# Editing a minibinder against a Phascolarctobacterium zinc-ribbon protein

The target was a zinc-ribbon domain-containing protein from Phascolarctobacterium.

Target sequence: MRIDGAGGCFDNRLYEVDIDVAWNIALLCVNEMGVTIDEQDDAAHQLHFHNKKKIMQLAMQSLDEETVQVIMDSTKERLQIYNWKREDKEVNQFYELFEKKLTEYRAFILCPNCSAKISSLVKFCPECGCKVK

Starting minibinder: QKLSAEEILAIILAVAKFFIFNRGIDDKKILKSMLEIMEYYIEKDPDFKKYLKENPGSADALLVRLIFKELKERVQQ

This is the structural model for those sequences.
Amino acid sequence: MRIDGAGGCFDNRLYEVDIDVAWNIALLCVNEMGVTIDEQDDAAHQLHFHNKKKIMQLAMQSLDEETVQVIMDSTKERLQIYNWKREDKEVNQFYELFEKKLTEYRAFILCPNCSAKISSLVKFCPECGCKVK
Amino acid sequence: QKLSAEEILAIILAVAKFFIFNRGIDDKKILKSMLEIMEYYIEKDPDFKKYLKENPGSADALLVRLIFKELKERVQQ
């Protein structure tokens, strides 16, 4: 459920992907958002960052098997716990980037010969030349 | 005034958010206060109990249950 209020947004979404993969994708997304990273804790899967208007926080946690919960919060410089915004530019931008990159990630496979990460669409591995399809 | 299940969810998610992003808190009074808020609604509010029962696989319900379990474990340490 997306929760919005005046000055902030808190959302969480579920994805079927390994948490370490999701984390790396999330870091790529955040670096594309034109933000300053304030704190990065790779072991806890937490990231604190900001832009000129908002303070943002990202967290991930594994639920079971290969399911990860991706938790995103965006608030104005003044925290407003009781005012949650359903539509938030930064939260929307993050999840749009994340879902796009996750789709691109799922289009890759491991080469059966050299284990290189390659497009699921290729006939031959570009690293070792073996026939993949 | 009685709160709707949606208003209660917003409160519970605010507590969960605070805990998630402040896991380094060692103050037992703060942790117990957060637990008391979650425990009251999760265990005593009939509308919120119904909401959780009817939405067992939703992202919000799973988050609420996970954070409630983690918070209980932390208070017991």

All structures and binding outcomes here were predicted by computation, not measured.

## Design 1: I67T

The I67T variant was predicted to bind the target better than the starting design. On binder helix 4, Ile67 had only grazed target Gln61, and the smaller, polar threonine made no lasting contact. The contacts did not explain the gain, but this design became the incumbent, the basis for subsequent edits.

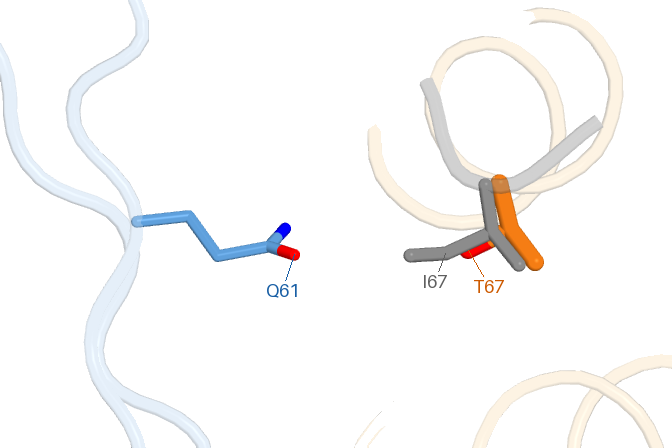
I67T beside target Gln61, with the old side chain gray, the new one orange and the target blue. The close-ups each come from a single predicted structure, whose polar contacts are dashed; the discussion ignores those that don't recur across predictions.

## Design 2: K17I

With K17I, the predicted interaction was severely undermined. Lys17, on binder helix 1, had lain against target Phe10 and formed a salt bridge with target Asp73. The variant could not be placed confidently, plausibly because isoleucine offers hydrocarbon surface but no charge to pair with aspartate.

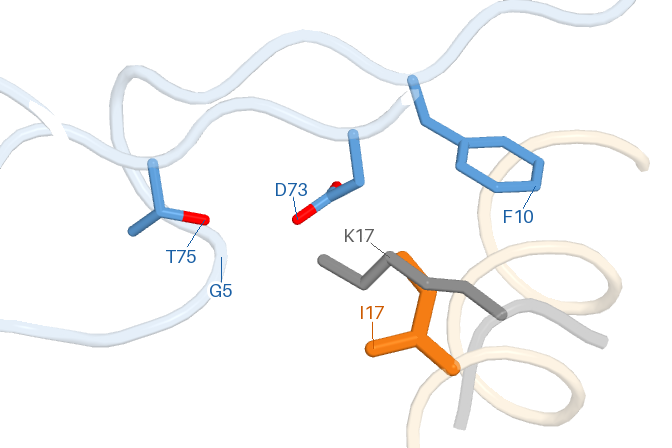
K17I overlaid on the earlier pose, near target Phe10 and Asp73.

## Design 3: A59L

For predicted binding, A59L was highly detrimental. Binder Ala59, on helix 4, had nestled against target Asn12, Arg13 and Leu14, with a backbone hydrogen bond to target Gln69. No reliable arrangement emerged with leucine, suggesting that this close approach left little room beyond a methyl group.

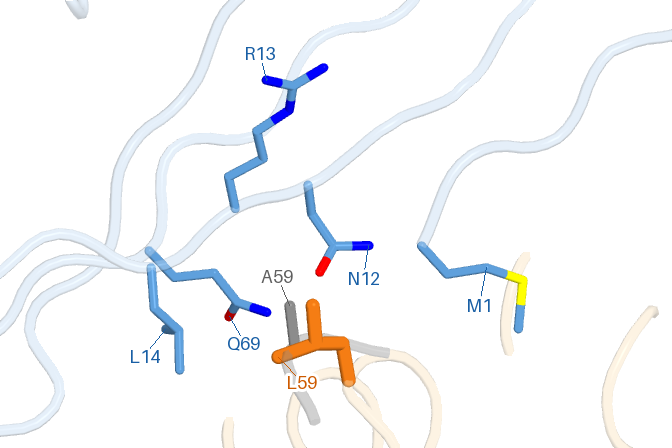
A59L among target Asn12, Arg13, Leu14 and Gln69.

## Design 4: F21L and E70Y

The variant with F21L and E70Y was modelled as a far worse binder than the incumbent. Binder Phe21, on helix 1, had covered target Gln57, Leu58, Ala59, Ile71 and Asp73, whereas Glu70 on helix 4 only brushed target Gln61. The pose became uncertain. Losing the broad aromatic ring seemed the likelier cause, though neither edit was isolated.

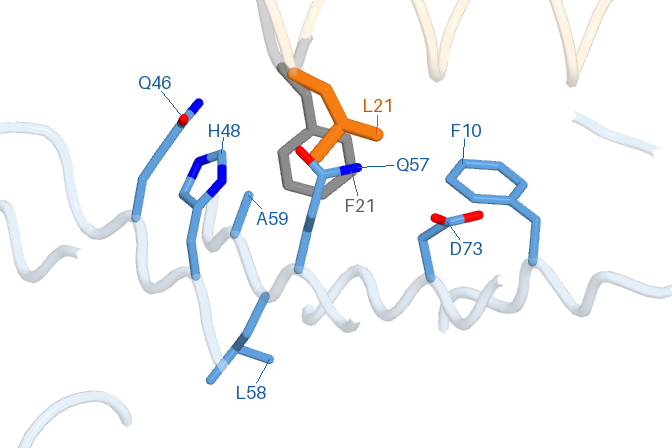
F21L overlaid on the earlier pose, near target Gln57, Leu58, Ala59 and Asp73.

## Design 5: F21M and R23D

Together, F21M and R23D greatly weakened the computed interaction. Flexible methionine replaced the binder's flat ring, and short, acidic aspartate replaced the loop arginine that had hydrogen-bonded to target Gln61. Either change could have accounted for the lack of a convincing complex.

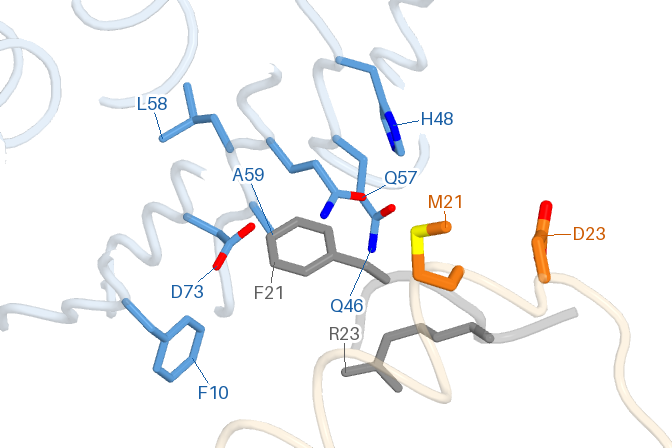
F21M and R23D overlaid on the earlier pose, with target Gln46, Gln57, Ala59 and Asp73.

## Design 6: K17Q and L66M

For modelled binding, K17Q with L66M was very harmful. Binder Leu66, on helix 4, had rested on target Gln61, and the variant had no dependable pose. Glutamine, like isoleucine earlier, could not replace Lys17's salt bridge to target Asp73. That pointed to a need for the charge, although L66M may have contributed.

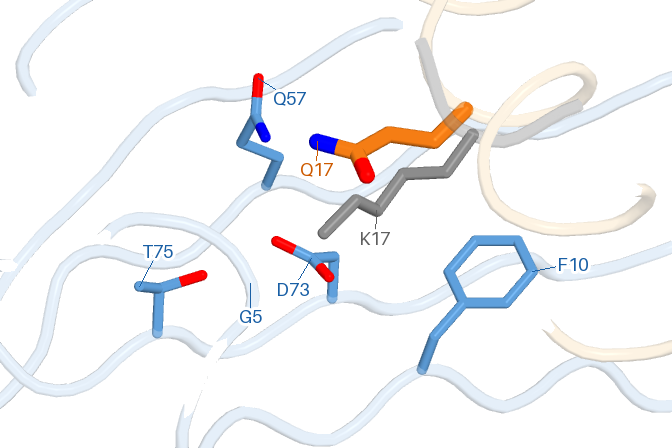
K17Q overlaid on the earlier pose, near target Phe10, Gln57 and Asp73.

## Design 7: A14R and G24N

The variant carrying A14R and G24N was predicted to bind better than the incumbent. Neither binder position, 14 on helix 1 or 24 in a loop, touched the target steadily before or after, so direct contacts offered no explanation. Both edits were carried forward alongside I67T.

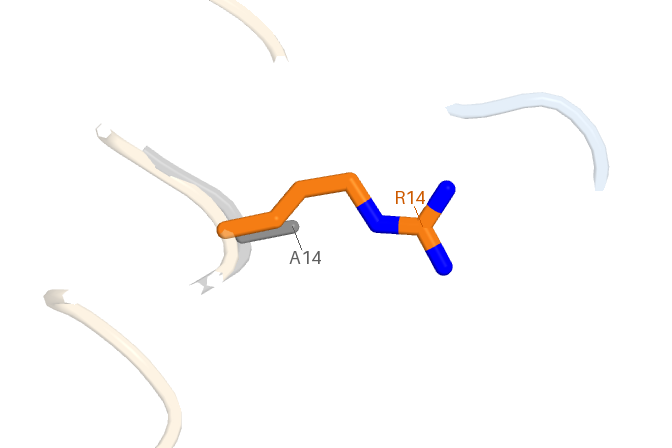
A14R, with no target residue near enough to draw.

## Design 8: L9F and L13W

With L9F and L13W, the predicted interaction suffered badly. Both leucines on binder helix 1 had leaned on target Arg2. Phe9 instead met target Met1, while Trp13 spread over target Met1, Ile3, Phe10 and Asn12. Binder Leu63 also reached target Ile71. The added contacts apparently did not compensate for disturbing the packing around Arg2.

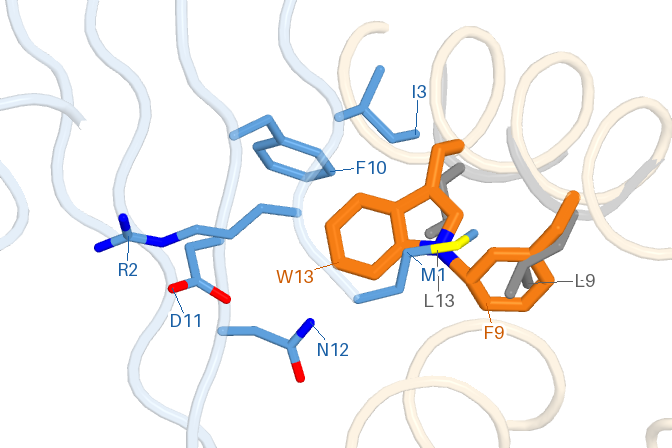
L13W and L9F near target Met1, Arg2, Ile3 and Phe10.

## Design 9: I20M and A59Y

For computed binding, I20M with A59Y was strongly detrimental. The binder adopted a different pose. Its Ile20, on helix 1, had touched target Ile71 and made a backbone hydrogen bond to target Gln46; Met20 instead met target Met1 and Phe10. Binder Tyr59 left alanine's site for a target patch including Ile3, Phe10 and Thr75, hydrogen-bonding to Ala6 and Asp73. Its ring may not have fitted the original site.

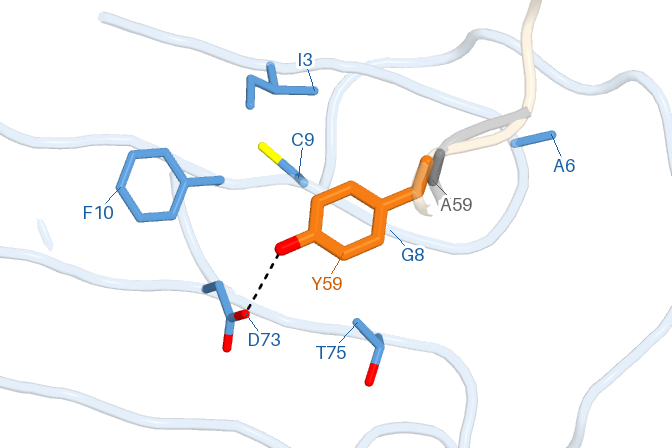
A59Y with the old binder overlaid on the new pose, near target Ala6, Phe10 and Asp73.

## Design 10: L9E

The L9E variant was predicted to bind far worse than the incumbent. Binder Leu9 had packed against target Arg2. Although glutamate can pair with arginine, no trustworthy pose resulted, suggesting that this position relied on leucine's nonpolar fit.

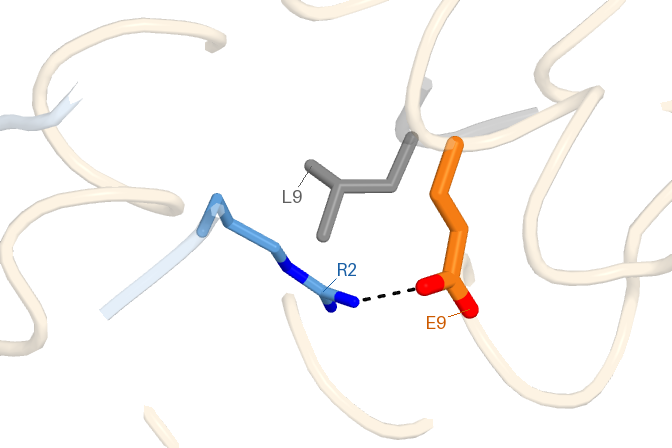
L9E beside target Arg2.

## Design 11: L9F

On its own, L9F undermined the modelled interaction. Binder Phe9 lost leucine's contact with target Arg2 and found no steady replacement, so shape seemed to matter as well as hydrophobicity. The setback was smaller than in design 8, implying that L13W had added harm there.

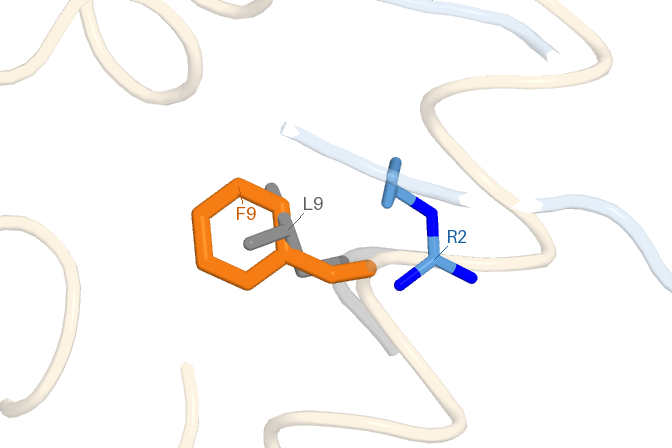
L9F beside target Arg2.

## Design 12: L13Q

For predicted binding, L13Q was detrimental. Binder residue 13 shifted from target Arg2 to Ile3 and Phe10, and binder Ile20 lost contact with target Ile71. As with tryptophan, replacing this leucine may have unsettled how helix 1 lay on the target.

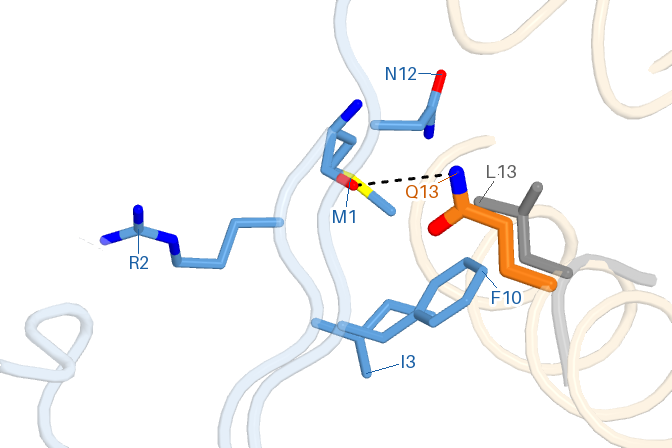
L13Q near target Arg2, Ile3 and Phe10.

## Design 13: D60Y

The D60Y variant was computed to be a much poorer binder than the incumbent. Asp60, on binder helix 4, had formed a salt bridge with target Arg2 and a hydrogen bond with target Asn12. Tyrosine removed the charge and added bulk, either of which could explain why the binder's placement became doubtful.

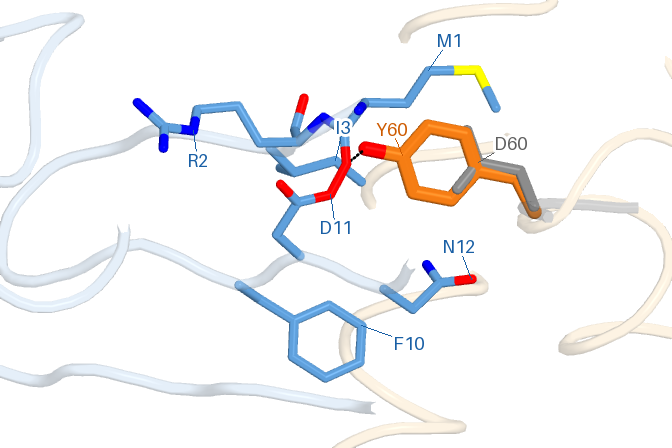
D60Y near target Arg2, Phe10 and Asn12.

## Design 14: A59F

A59F sharply weakened the predicted interaction. Binder Ala59 had fitted against target Asn12 and Leu14, but phenylalanine left the model without a reliable pose. This echoed the leucine result and strengthened the case for crowding.

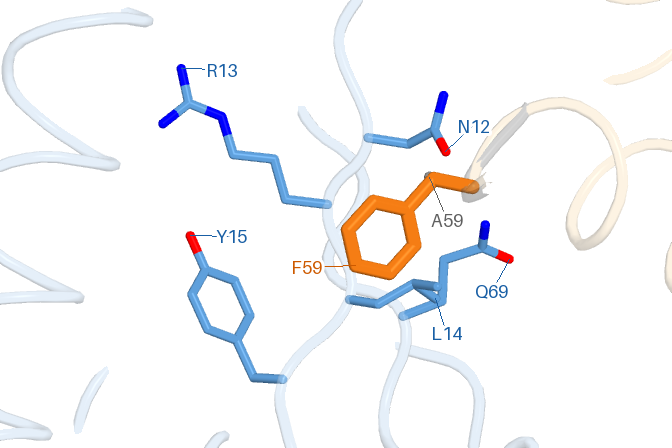
A59F overlaid on the earlier pose, near target Asn12, Leu14 and Gln69.

## Design 15: L9F and R23E

For expected binding, L9F with R23E was very damaging. Binder Leu9 had contacted target Arg2, and binder Arg23 had hydrogen-bonded to target Gln61; the variant could not be positioned with confidence. Because L9F alone had cost less, replacing the loop arginine with an acid probably deepened the loss.

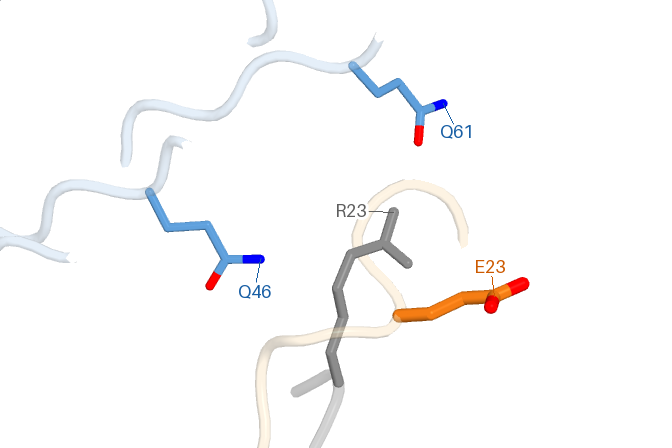
R23E near target Gln46 and Gln61.

## Design 16: F18K and L62K

The variant with F18K and L62K was predicted to bind better than the incumbent. Binder position 18, on helix 1, made no steady target contact either way. On helix 4, Lys62 kept leucine's contact with target Leu63, presumably through its hydrocarbon stem, but lost target Leu14. Binder Arg23 gained packing against target Gln46, as did binder Leu66 against target Leu63. These adjustments may have helped, but neither edit could be credited alone. Both were carried forward.

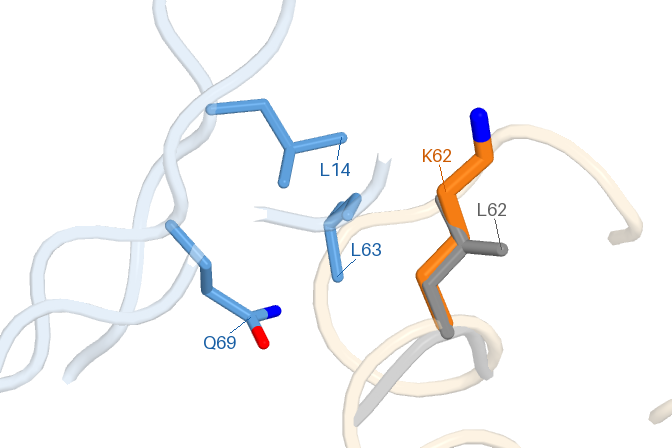
L62K near target Leu14, Leu63 and Gln69.

## Design 17: E6D and A59V

With E6D and A59V, the computed interaction was greatly undermined. On binder helix 1, Asp6 preserved glutamate's salt bridge to target Arg2. Binder Val59 kept alanine's contacts and added target Arg13. However, binder Asp60 lost its bridge to Arg2, and binder Leu63 left target Asn12. Even valine may have nudged helix 4 aside, though the shorter acid could also have mattered.

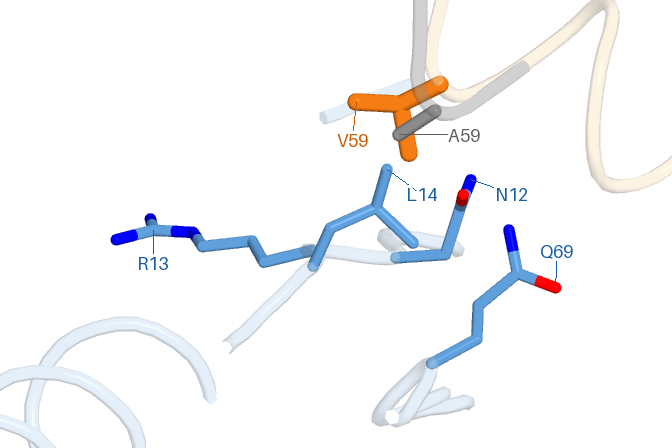
A59V among target Asn12, Arg13, Leu14 and Gln69.

## Design 18: A59L and L66Y

For predicted binding, A59L with L66Y was highly unfavorable. Binder Leu59 still touched target Asn12 and Leu14 but lacked the backbone hydrogen bond to Gln69. Binder Tyr66 retained leucine's packing and hydrogen-bonded to the backbone of target Ser62. Although the binder's Phe21 and Leu63 gained contacts, its Glu6, Leu9 and Leu13 all let go of target Arg2. L66Y thus failed to rescue an edit already harmful alone.

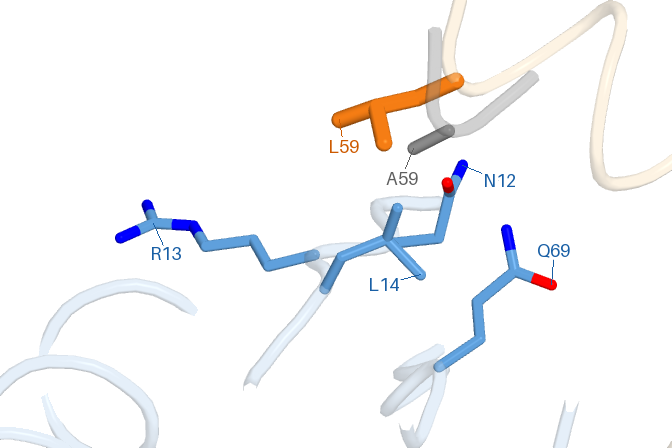
A59L beside target Asn12, Arg13, Leu14 and Gln69.

## What the predictions favored

Design 16 was the best overall, carrying I67T, A14R, G24N, F18K and L62K. It was predicted to bind far better than the start, with a confidently modelled interface.

Final sequence: QKLSAEEILAIILRVAKKFIFNRNIDDKKILKSMLEIMEYYIEKDPDFKKYLKENPGSADAKLVRLTFKELKERVQQ

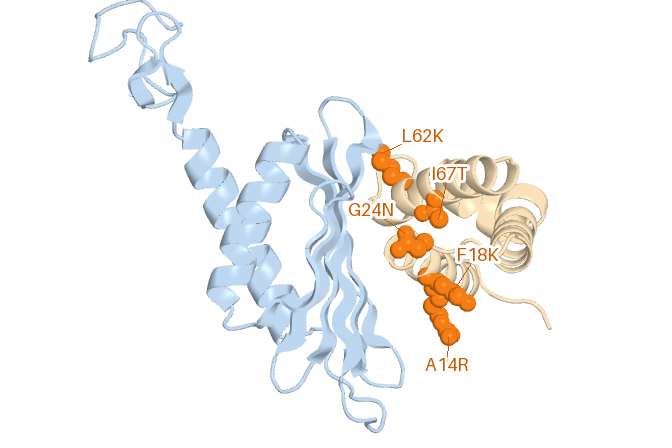
The final complex, with the target pale blue, the binder pale orange and side chains changed from the start as orange spheres.

The predictions favored two binder helices laid against the target's strands. On helix 1, they preferred leucines at 9 and 13 against target Arg2, positive Lys17 paired with target Asp73, and probably aromatic Phe21 over target Gln57 to Ala59. Binder Glu6 bridged to target Arg2, Ile20 met target Ile71, and loop Arg23 met target Gln46, though none was edited alone.

On helix 4, they favored tiny Ala59 against target Asn12 and Leu14, and acidic Asp60 beside target Arg2. Binder Leu63 and Leu66 supplied nonpolar packing around target Phe10 and Gln61, respectively.

The changes to avoid were enlarging binder residue 59, removing the charges at 17 or 60, putting aromatic or polar groups at 9 or 13, and probably placing an acid at 23. Predicted gains came from keeping this core intact while making peripheral or noncontacting positions more polar.